# Antibody Fv design against a Bacteroidota TonB C-terminal domain-containing protein

The target is a TonB C-terminal domain-containing protein from unclassified Bacteroidota: MSMKKLFLIFLLLSSIPVNADKKPLIEDYDEVVATAKTAIQKSIEAPEGELYLFVQENKISGRFEFELTIHEKGLVATVFVKSNEGGSIQSQNKLKDFVKNIKFDFKMPKGKSYKFSYLFNFS

The starting Fv, numbered sequentially along each chain: VH: QVQLQQPGAELVKPGASVKLSCKASGYTFTDYAMHWVKQRPGRGLEWIGRIRPKNGNTAYNEKFKSKATLQVDKPSSTAYMQLSSLTSEDSAVYYCARSLSKKFTAMAYWGQGTTLTVSS VL: QAVVTQESALTTSPGETVTLTCRSSTGAVTNGHSVNWVQEKPDHLFTGLIGGMNNRVPGVPARFSGSLIGDKAALTITGGQTEDEAIYFCALLIALVRVFGGGTKLTVL

Computed backbone of the complex, before any changes:
Amino acid sequence: MSMKKLFLIFLLLSSIPVNADKKPLIEDYDEVVATAKTAIQKSIEAPEGELYLFVQENKISGRFEFELTIHEKGLVATVFVKSNEGGSIQSQNKLKDFVKNIKFDFKMPKGKSYKFSYLFNFS
Amino acid sequence: QVQLQQPGAELVKPGASVKLSCKASGYTFTDYAMHWVKQRPGRGLEWIGRIRPKNGNTAYNEKFKSKATLQVDKPSSTAYMQLSSLTSEDSAVYYCARSLSKKFTAMAYWGQGTTLTVSS
Amino acid sequence: QAVVTQESALTTSPGETVTLTCRSSTGAVTNGHSVNWVQEKPDHLFTGLIGGMNNRVPGVPARFSGSLIGDKAALTITGGQTEDEAIYFCALLIALVRVFGGGTKLTVL
């Protein structure tokens, strides 16, 4: 399966909520961050996690600390690279693009955005 | 001064329902989440869930989703937890606890607990 | 199915520094985890101590601090006092669920 087809399938699946009317509202910073980190960790888990599969297909390696900004609809507005240890620039940019397209299964109050850091360790 | 007032004890029969109360004072009730916690001797603490009084939004521990219903009455600044289909496993001390802040939902201020006894 | 683990008991003396730890079965505790430290004294008296990683509840003495030590959350009592004899619980926020540890009984002799 080509990378474009796999990437498109992941984006379509990740953009289709189970039920748009049942998407949970999360208001508090720590609950948003905890829920987002849990979703990312689940996506990293072998053998079926979406990020796990992306990392394997693209041979991504390195330790990356990214700062994510999440906007009110559970979308990633920005990804800032705080550090890269042992990763190629190609690995960094592929990972950054993947992370920027994550769609979390929650919403936040209008006008809210929250930032948090996540350490991606693909050593 | 944040205060959370709970009745000291409740005695109920198996199969019944009970509604435990937590009356808040000393702060703006709608600004902070309210948590509920179960304590059984030798079993430690179990988080049941939390409710936001502003809009009634809830989150539950999966274990308690079919047992507990969290509600609030904004005019009286009172949080409620209803427990249904009571069994002896529901005998415990139940606490309400207010979140620390709007950013951090840590359980900062605690009620003194209600001892629930489910007995025939 | 997250399990949160604490030391079952620790002994200290007045004036000494003691550190309690809180470990998650689901992975390392990192900066940005929401950690709640709570003290239980006799007759079911619960007092929140710390929220976030190191945000003291108003009125909690400065000798209580939260931190990250390795892959665990930690509560440090600097210059412990006899009134600090209590049971200390941590709770970790995992997604929307708070998961309590089993509690650490601190004895001050």

All structures and effects on binding described here come from computational prediction, not laboratory measurement.

1. Heavy-chain K103M with light-chain L93V ranks lower than the starting design, our first reference. In the reference, heavy-chain Lys103 in CDR-H3 rests against target Tyr29 and makes a backbone hydrogen bond with target Asp30. Light-chain Leu93 in CDR-L3 packs against target Asp30, Glu31 and Ala34. Methionine removes a charge and valine shortens the reach, but the variant cannot be placed reliably on the target, so its contacts are unknown.

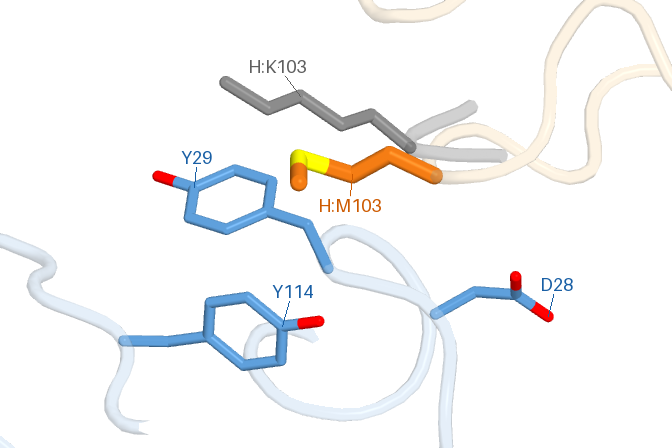
Heavy-chain K103M overlaid on the reference pose near target Asp28, Tyr29 and Tyr114, with the old side chain gray, the new one orange and target residues blue. The close-ups each come from a single predicted structure, whose polar contacts are dashed; some don't hold up in repeat predictions, and the text doesn't count them.

2. With light-chain I94P/A95D, the modelled interface deteriorates. Ile94 only grazed target Thr38, and Pro94 now hydrogen-bonds to it through the backbone. However, Asp95 loses the corresponding bond of Ala95 and merely brushes target Ala34, Thr35 and Thr38. Light-chain Asn31 also loses its backbone bond to target Lys37. A carboxylate may be poorly compensated beside these uncharged helix residues, although proline's rigidity could also be responsible.

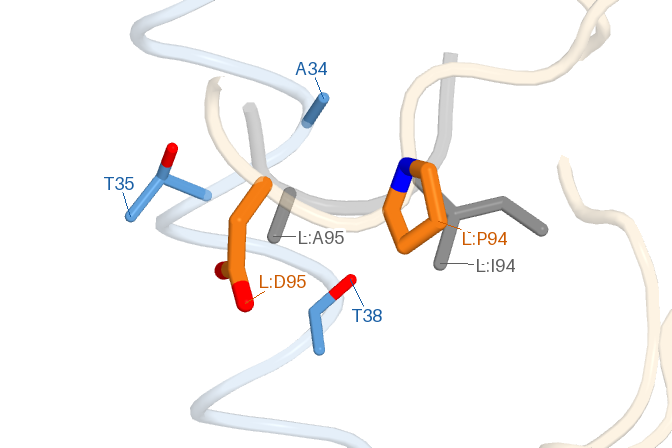
Light-chain I94P/A95D beside target Ala34, Thr35 and Thr38.

3. Light-chain I94L leaves the ranking essentially unchanged. Both isomers make only glancing contact with target Thr38, so moving the side chain's branch point probably changes little that the target encounters. The starting design remains the reference.

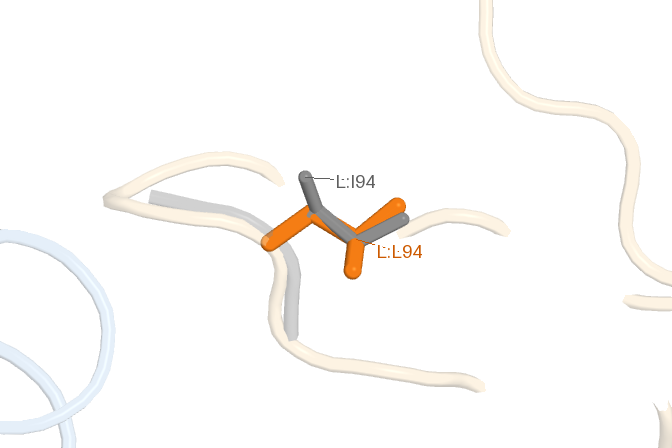
Light-chain I94L, with the old binder overlaid on the new pose and no target residue near enough to draw.

4. Heavy-chain K102N brings a predicted gain and becomes the reference. This CDR-H3 position barely reaches target Asp28 with either side chain, so the contacts do not explain the result. Notice that a positive charge near an acidic residue is not automatically an asset: the lysine made no salt bridge.

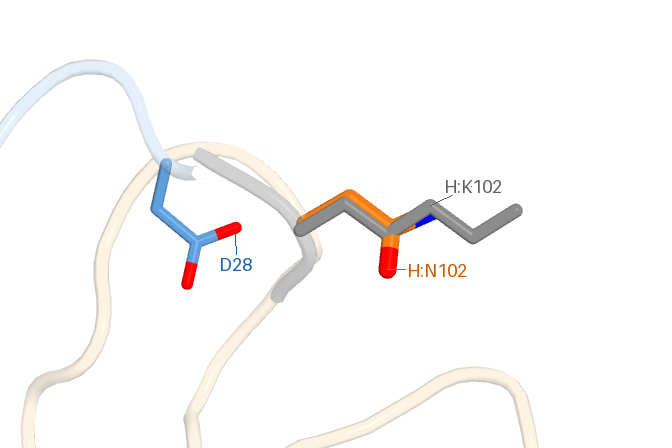
Heavy-chain K102N near target Asp28.

5. Heavy-chain T105Y/A106H ranks far lower. Thr105 in CDR-H3 nestles among target Asp28, Asp30 and Glu31, hydrogen-bonding to Asp30 through both backbone and side chain, while Ala106 just skims Asp30. The variant has no dependable pose. Two rings plausibly overfill a space suited to small residues.

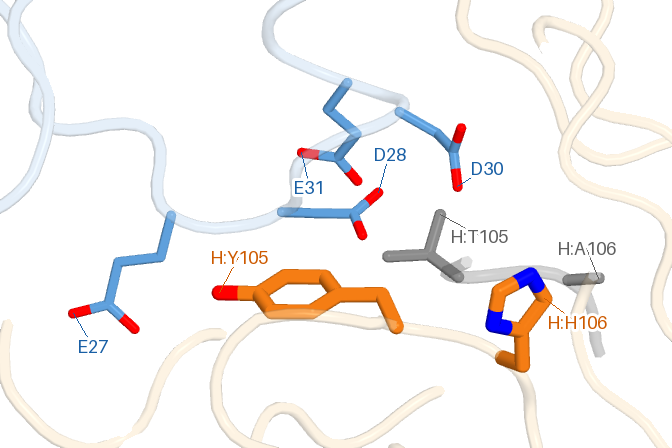
Heavy-chain T105Y/A106H with target Glu27, Asp28, Asp30 and Glu31.

6. Light-chain N31D/A95V is superior by the score, and both mutations join the reference. In CDR-L1, Asp31 replaces a backbone hydrogen bond to target Lys37 with a salt bridge. Val95 gives up alanine's backbone bond to target Thr38 but extends its packing from Thr38 to target Thr35. Both changes make chemical sense, since an acid complements lysine and valine can meet threonine methyl groups. This comparison cannot divide the credit.

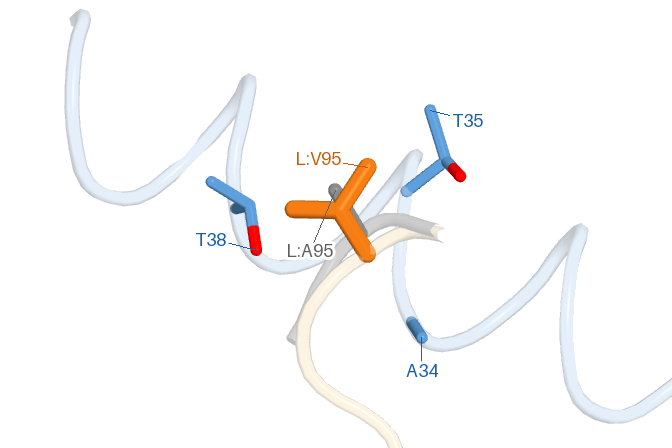
Light-chain A95V against target Ala34, Thr35 and Thr38.

7. A large predicted loss follows heavy-chain T105V with light-chain L93R. Valine keeps the shape of Thr105 but lacks a hydroxyl to offer target Asp30. Arginine puts a long, charged chain where Leu93 fitted against target Asp30, Glu31 and Ala34. Either could disturb the interface, and no trustworthy pose emerges to tell them apart.

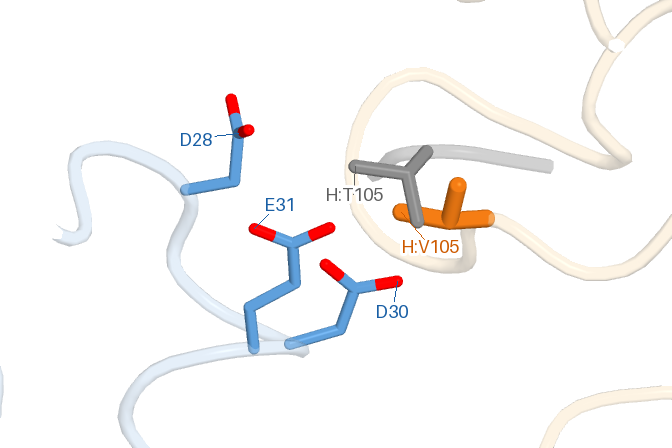
Heavy-chain T105V among target Asp28, Asp30 and Glu31.

8. Heavy-chain S101R/F104N is expected to hurt badly. Position 101 in CDR-H3 has no persistent target contact as serine or arginine. Phe104, however, lay against target Tyr29 and Asp30, whereas Asn104 scarcely reaches Asp30. Losing the ring's broad packing surface is the likelier cause, though arginine could affect the loop indirectly.

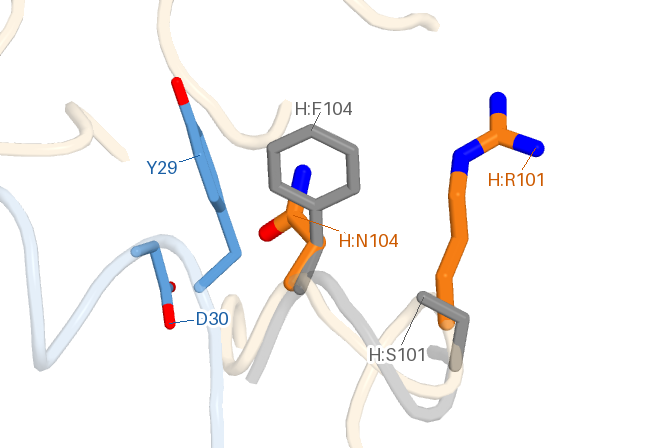
Heavy-chain S101R/F104N near target Tyr29 and Asp30.

9. Heavy-chain N102K with light-chain V95A, which restores two starting residues, is inferior by the score. Lys102, like the asparagine, only grazes target Asp28. Ala95 regains its backbone bond to target Thr38 but loses the packing on target Thr35. Elsewhere, heavy-chain Asn57 loses a hydrogen bond to target Glu27. The result agrees with variant 4, so it does not establish a separate benefit from valine.

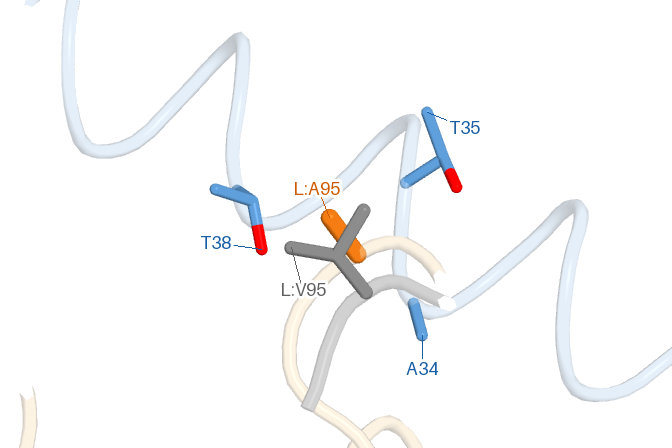
Light-chain V95A beside target Ala34, Thr35 and Thr38.

10. The modelled interface deteriorates sharply with heavy-chain R50H/K103Y. In CDR-H2, the salt bridge from Arg50 to target Glu31 becomes a hydrogen bond from the shorter, mostly neutral histidine. Tyr103 keeps lysine's backbone bonds to target Tyr29 and Asp30 and its packing on Tyr29, and adds packing on target Tyr114. In the light chain, Arg98 gains a salt bridge to target Glu31, but Leu93 loses its packing on target Asp30, and Val95 on target Thr35 and Thr38. New contacts apparently cannot offset this wider disruption.

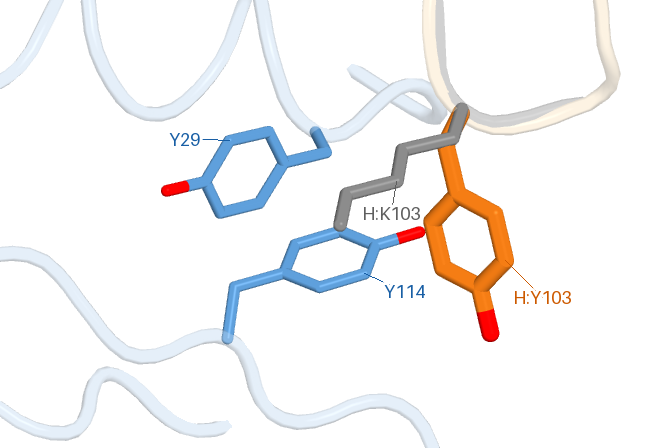
Heavy-chain K103Y with target Tyr29 and Tyr114.

11. Heavy-chain S101Y/A106Y ranks lower. Neither ring finds a useful partner: position 101 still has no lasting target contact, and position 106 still only brushes target Asp30. Meanwhile, heavy-chain Lys103 loses its backbone bond to target Asp30 and comes near the like charge of target Lys112. The added bulk may shift CDR-H3.

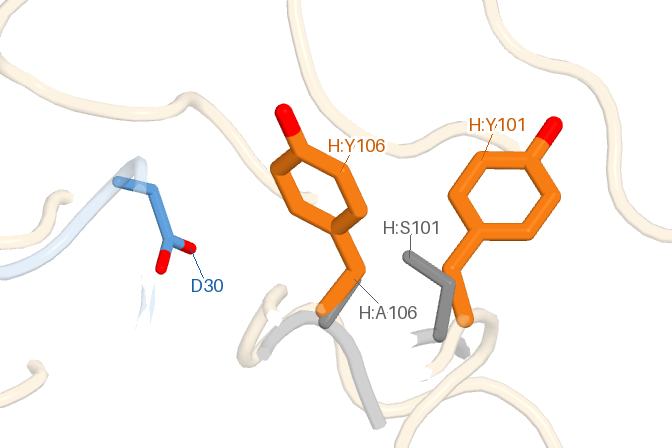
Heavy-chain S101Y/A106Y near target Asp30.

12. Heavy-chain K103R with light-chain V95G ranks about level with the reference and is not adopted. Arg103 preserves the charge, the packing on target Tyr29 and the backbone bond to target Asp30, though not the bond to Tyr29. Gly95 trades valine's packing for faint contacts with target Glu31, Ala34, Thr35 and Thr38. Either both mutations are tolerated or their effects cancel.

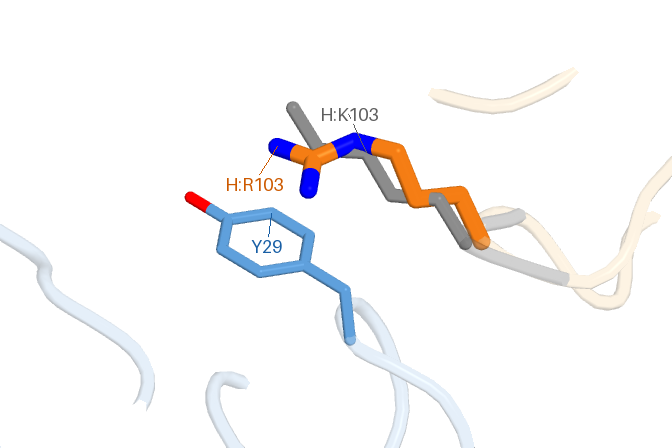
Heavy-chain K103R against target Tyr29.

13. Heavy-chain F104V with light-chain L93T is far inferior by the score. Val104 loses phenylalanine's packing and barely meets target Asp30, while Thr93 keeps only target Ala34 of leucine's partners. Light-chain Arg98 switches its salt bridge from target Asp30 to Glu31. Heavy-chain Lys103 loses its backbone bond to target Tyr29, and heavy-chain Thr105 its packing on target Glu31. Shrinking both hydrophobic residues seems to loosen the fit around Asp30.

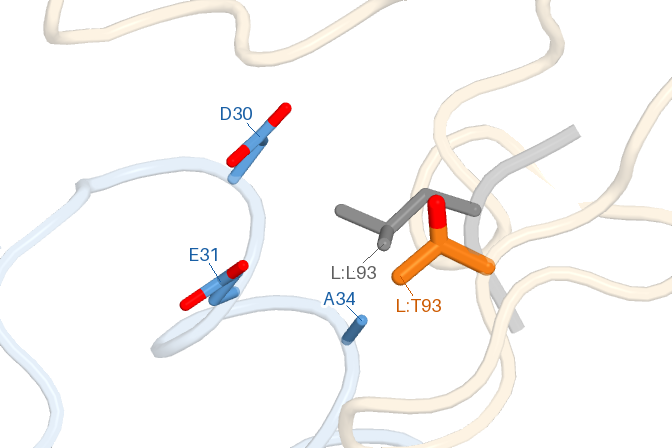
Light-chain L93T with target Asp30, Glu31 and Ala34.

14. For heavy-chain T105L with light-chain L96F, the predicted loss is large. Leucine adds bulk and removes the threonine hydroxyl beside target Asp30. Phenylalanine enlarges Leu96 of CDR-L3, which sat against target Ile26 and Glu31. Crowding is a reasonable guess, but the pose is too uncertain to show it.

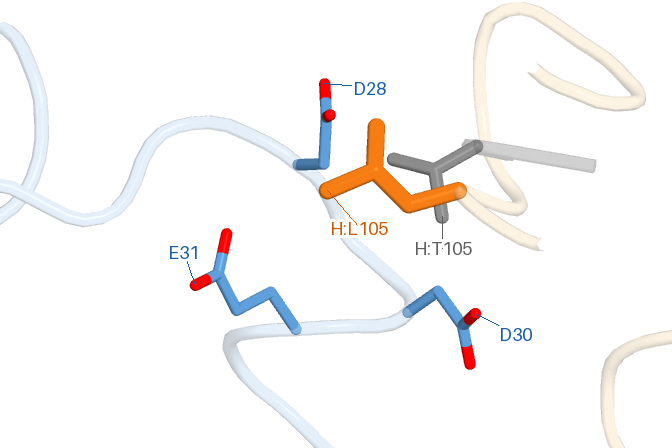
Heavy-chain T105L among target Asp28, Asp30 and Glu31.

15. Heavy-chain R50F/F104I ranks much lower. Phe50 cannot reproduce arginine's salt bridge with target Glu31, and Ile104 lacks the flat ring that covered target Tyr29 and Asp30. No reliable pose is found. The outcome fits the earlier variants at both positions without isolating either.

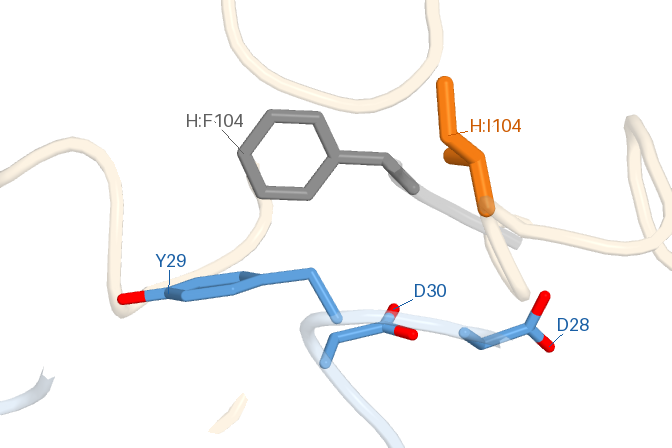
Heavy-chain F104I near target Asp28, Tyr29 and Asp30.

16. Heavy-chain N57E is expected to hurt severely. Asn57 in CDR-H2 hydrogen-bonds to the backbone of target Leu25 and to target Glu27, whereas Glu57 makes neither bond and only grazes Leu25. Here a single mutation is responsible. The likely reason is that an amide can donate hydrogen bonds, while a carboxylate cannot and would repel Glu27.

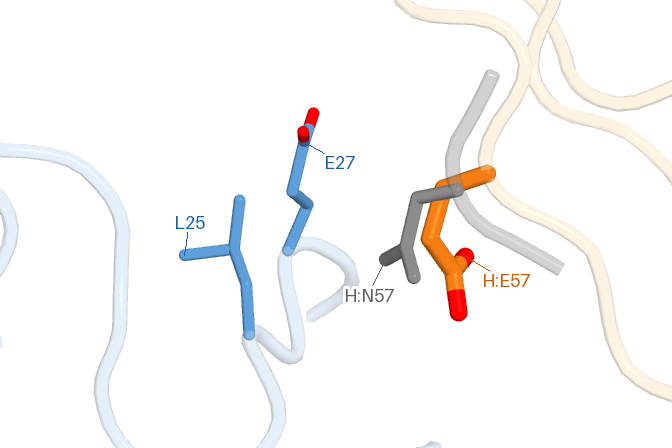
Heavy-chain N57E beside target Leu25 and Glu27.

17. With heavy-chain A33S and light-chain I94Y, the modelled interface improves, and both are kept. Ser33 in CDR-H1 comes into light contact with target Asp28, where alanine had no consistent contact. Position 94 has none in this comparison, as isoleucine or tyrosine. A hydroxyl may suit the acidic surroundings, but these contacts leave the gain largely unexplained.

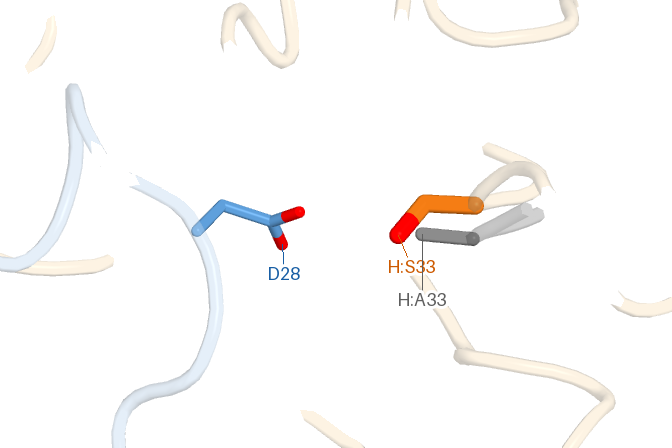
Heavy-chain A33S near target Asp28.

Variant 17 is the best design overall and ranks far higher than the start, with a confidently predicted interface. It carries heavy-chain A33S/K102N and light-chain N31D/I94Y/A95V.

Its sequence is: VH: QVQLQQPGAELVKPGASVKLSCKASGYTFTDYSMHWVKQRPGRGLEWIGRIRPKNGNTAYNEKFKSKATLQVDKPSSTAYMQLSSLTSEDSAVYYCARSLSNKFTAMAYWGQGTTLTVSS VL: QAVVTQESALTTSPGETVTLTCRSSTGAVTDGHSVNWVQEKPDHLFTGLIGGMNNRVPGVPARFSGSLIGDKAALTITGGQTEDEAIYFCALLYVLVRVFGGGTKLTVL

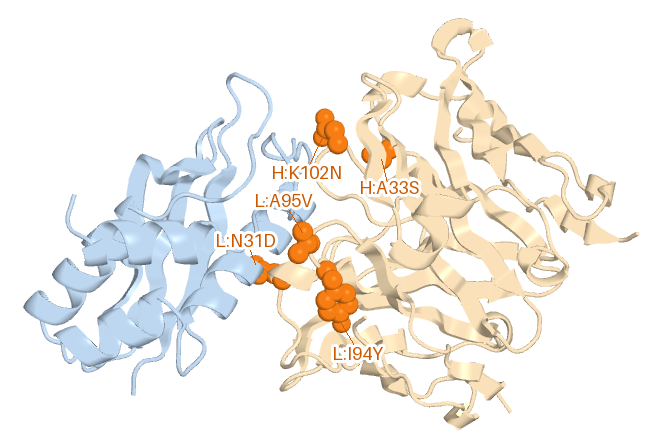
The final complex, with the target pale blue, the binder pale orange and side chains that differ from the start shown as orange spheres.

The predictions favor a binder that meets the target's acidic stretch, from the Glu27 and Asp28 loop into Asp30 and Glu31 of the helix, with positive charges and hydrogen-bond donors. Heavy-chain Arg50 pairs with target Glu31, heavy-chain Arg52 with target Glu27 and Asp28, and light-chain Arg98 with target Asp30. Heavy-chain Asn55 and Asn57 bond to target Glu27, and the small hydroxyl side chains of heavy-chain Thr105 and light-chain Ser34 bond to target Asp30.

Around these polar contacts, the predictions favor closely fitted packing: an aromatic ring at heavy-chain 104 and a long basic residue at heavy-chain 103 against target Tyr29, and leucines at light-chain 93 and 96 against target Glu31, with target Ala34 and Ile26 respectively. Farther along the helix, an acid at light-chain 31 complements target Lys37, and a small uncharged residue suits light-chain 95. Asparagine is preferred to lysine at heavy-chain 102.

The clearest thing to avoid is an acid at heavy-chain 57. The predictions also disfavor replacing heavy-chain Arg50, Phe104 or Thr105, replacing light-chain Leu93, and adding bulk at heavy-chain 101 or 106, although those warnings all rest on paired mutations.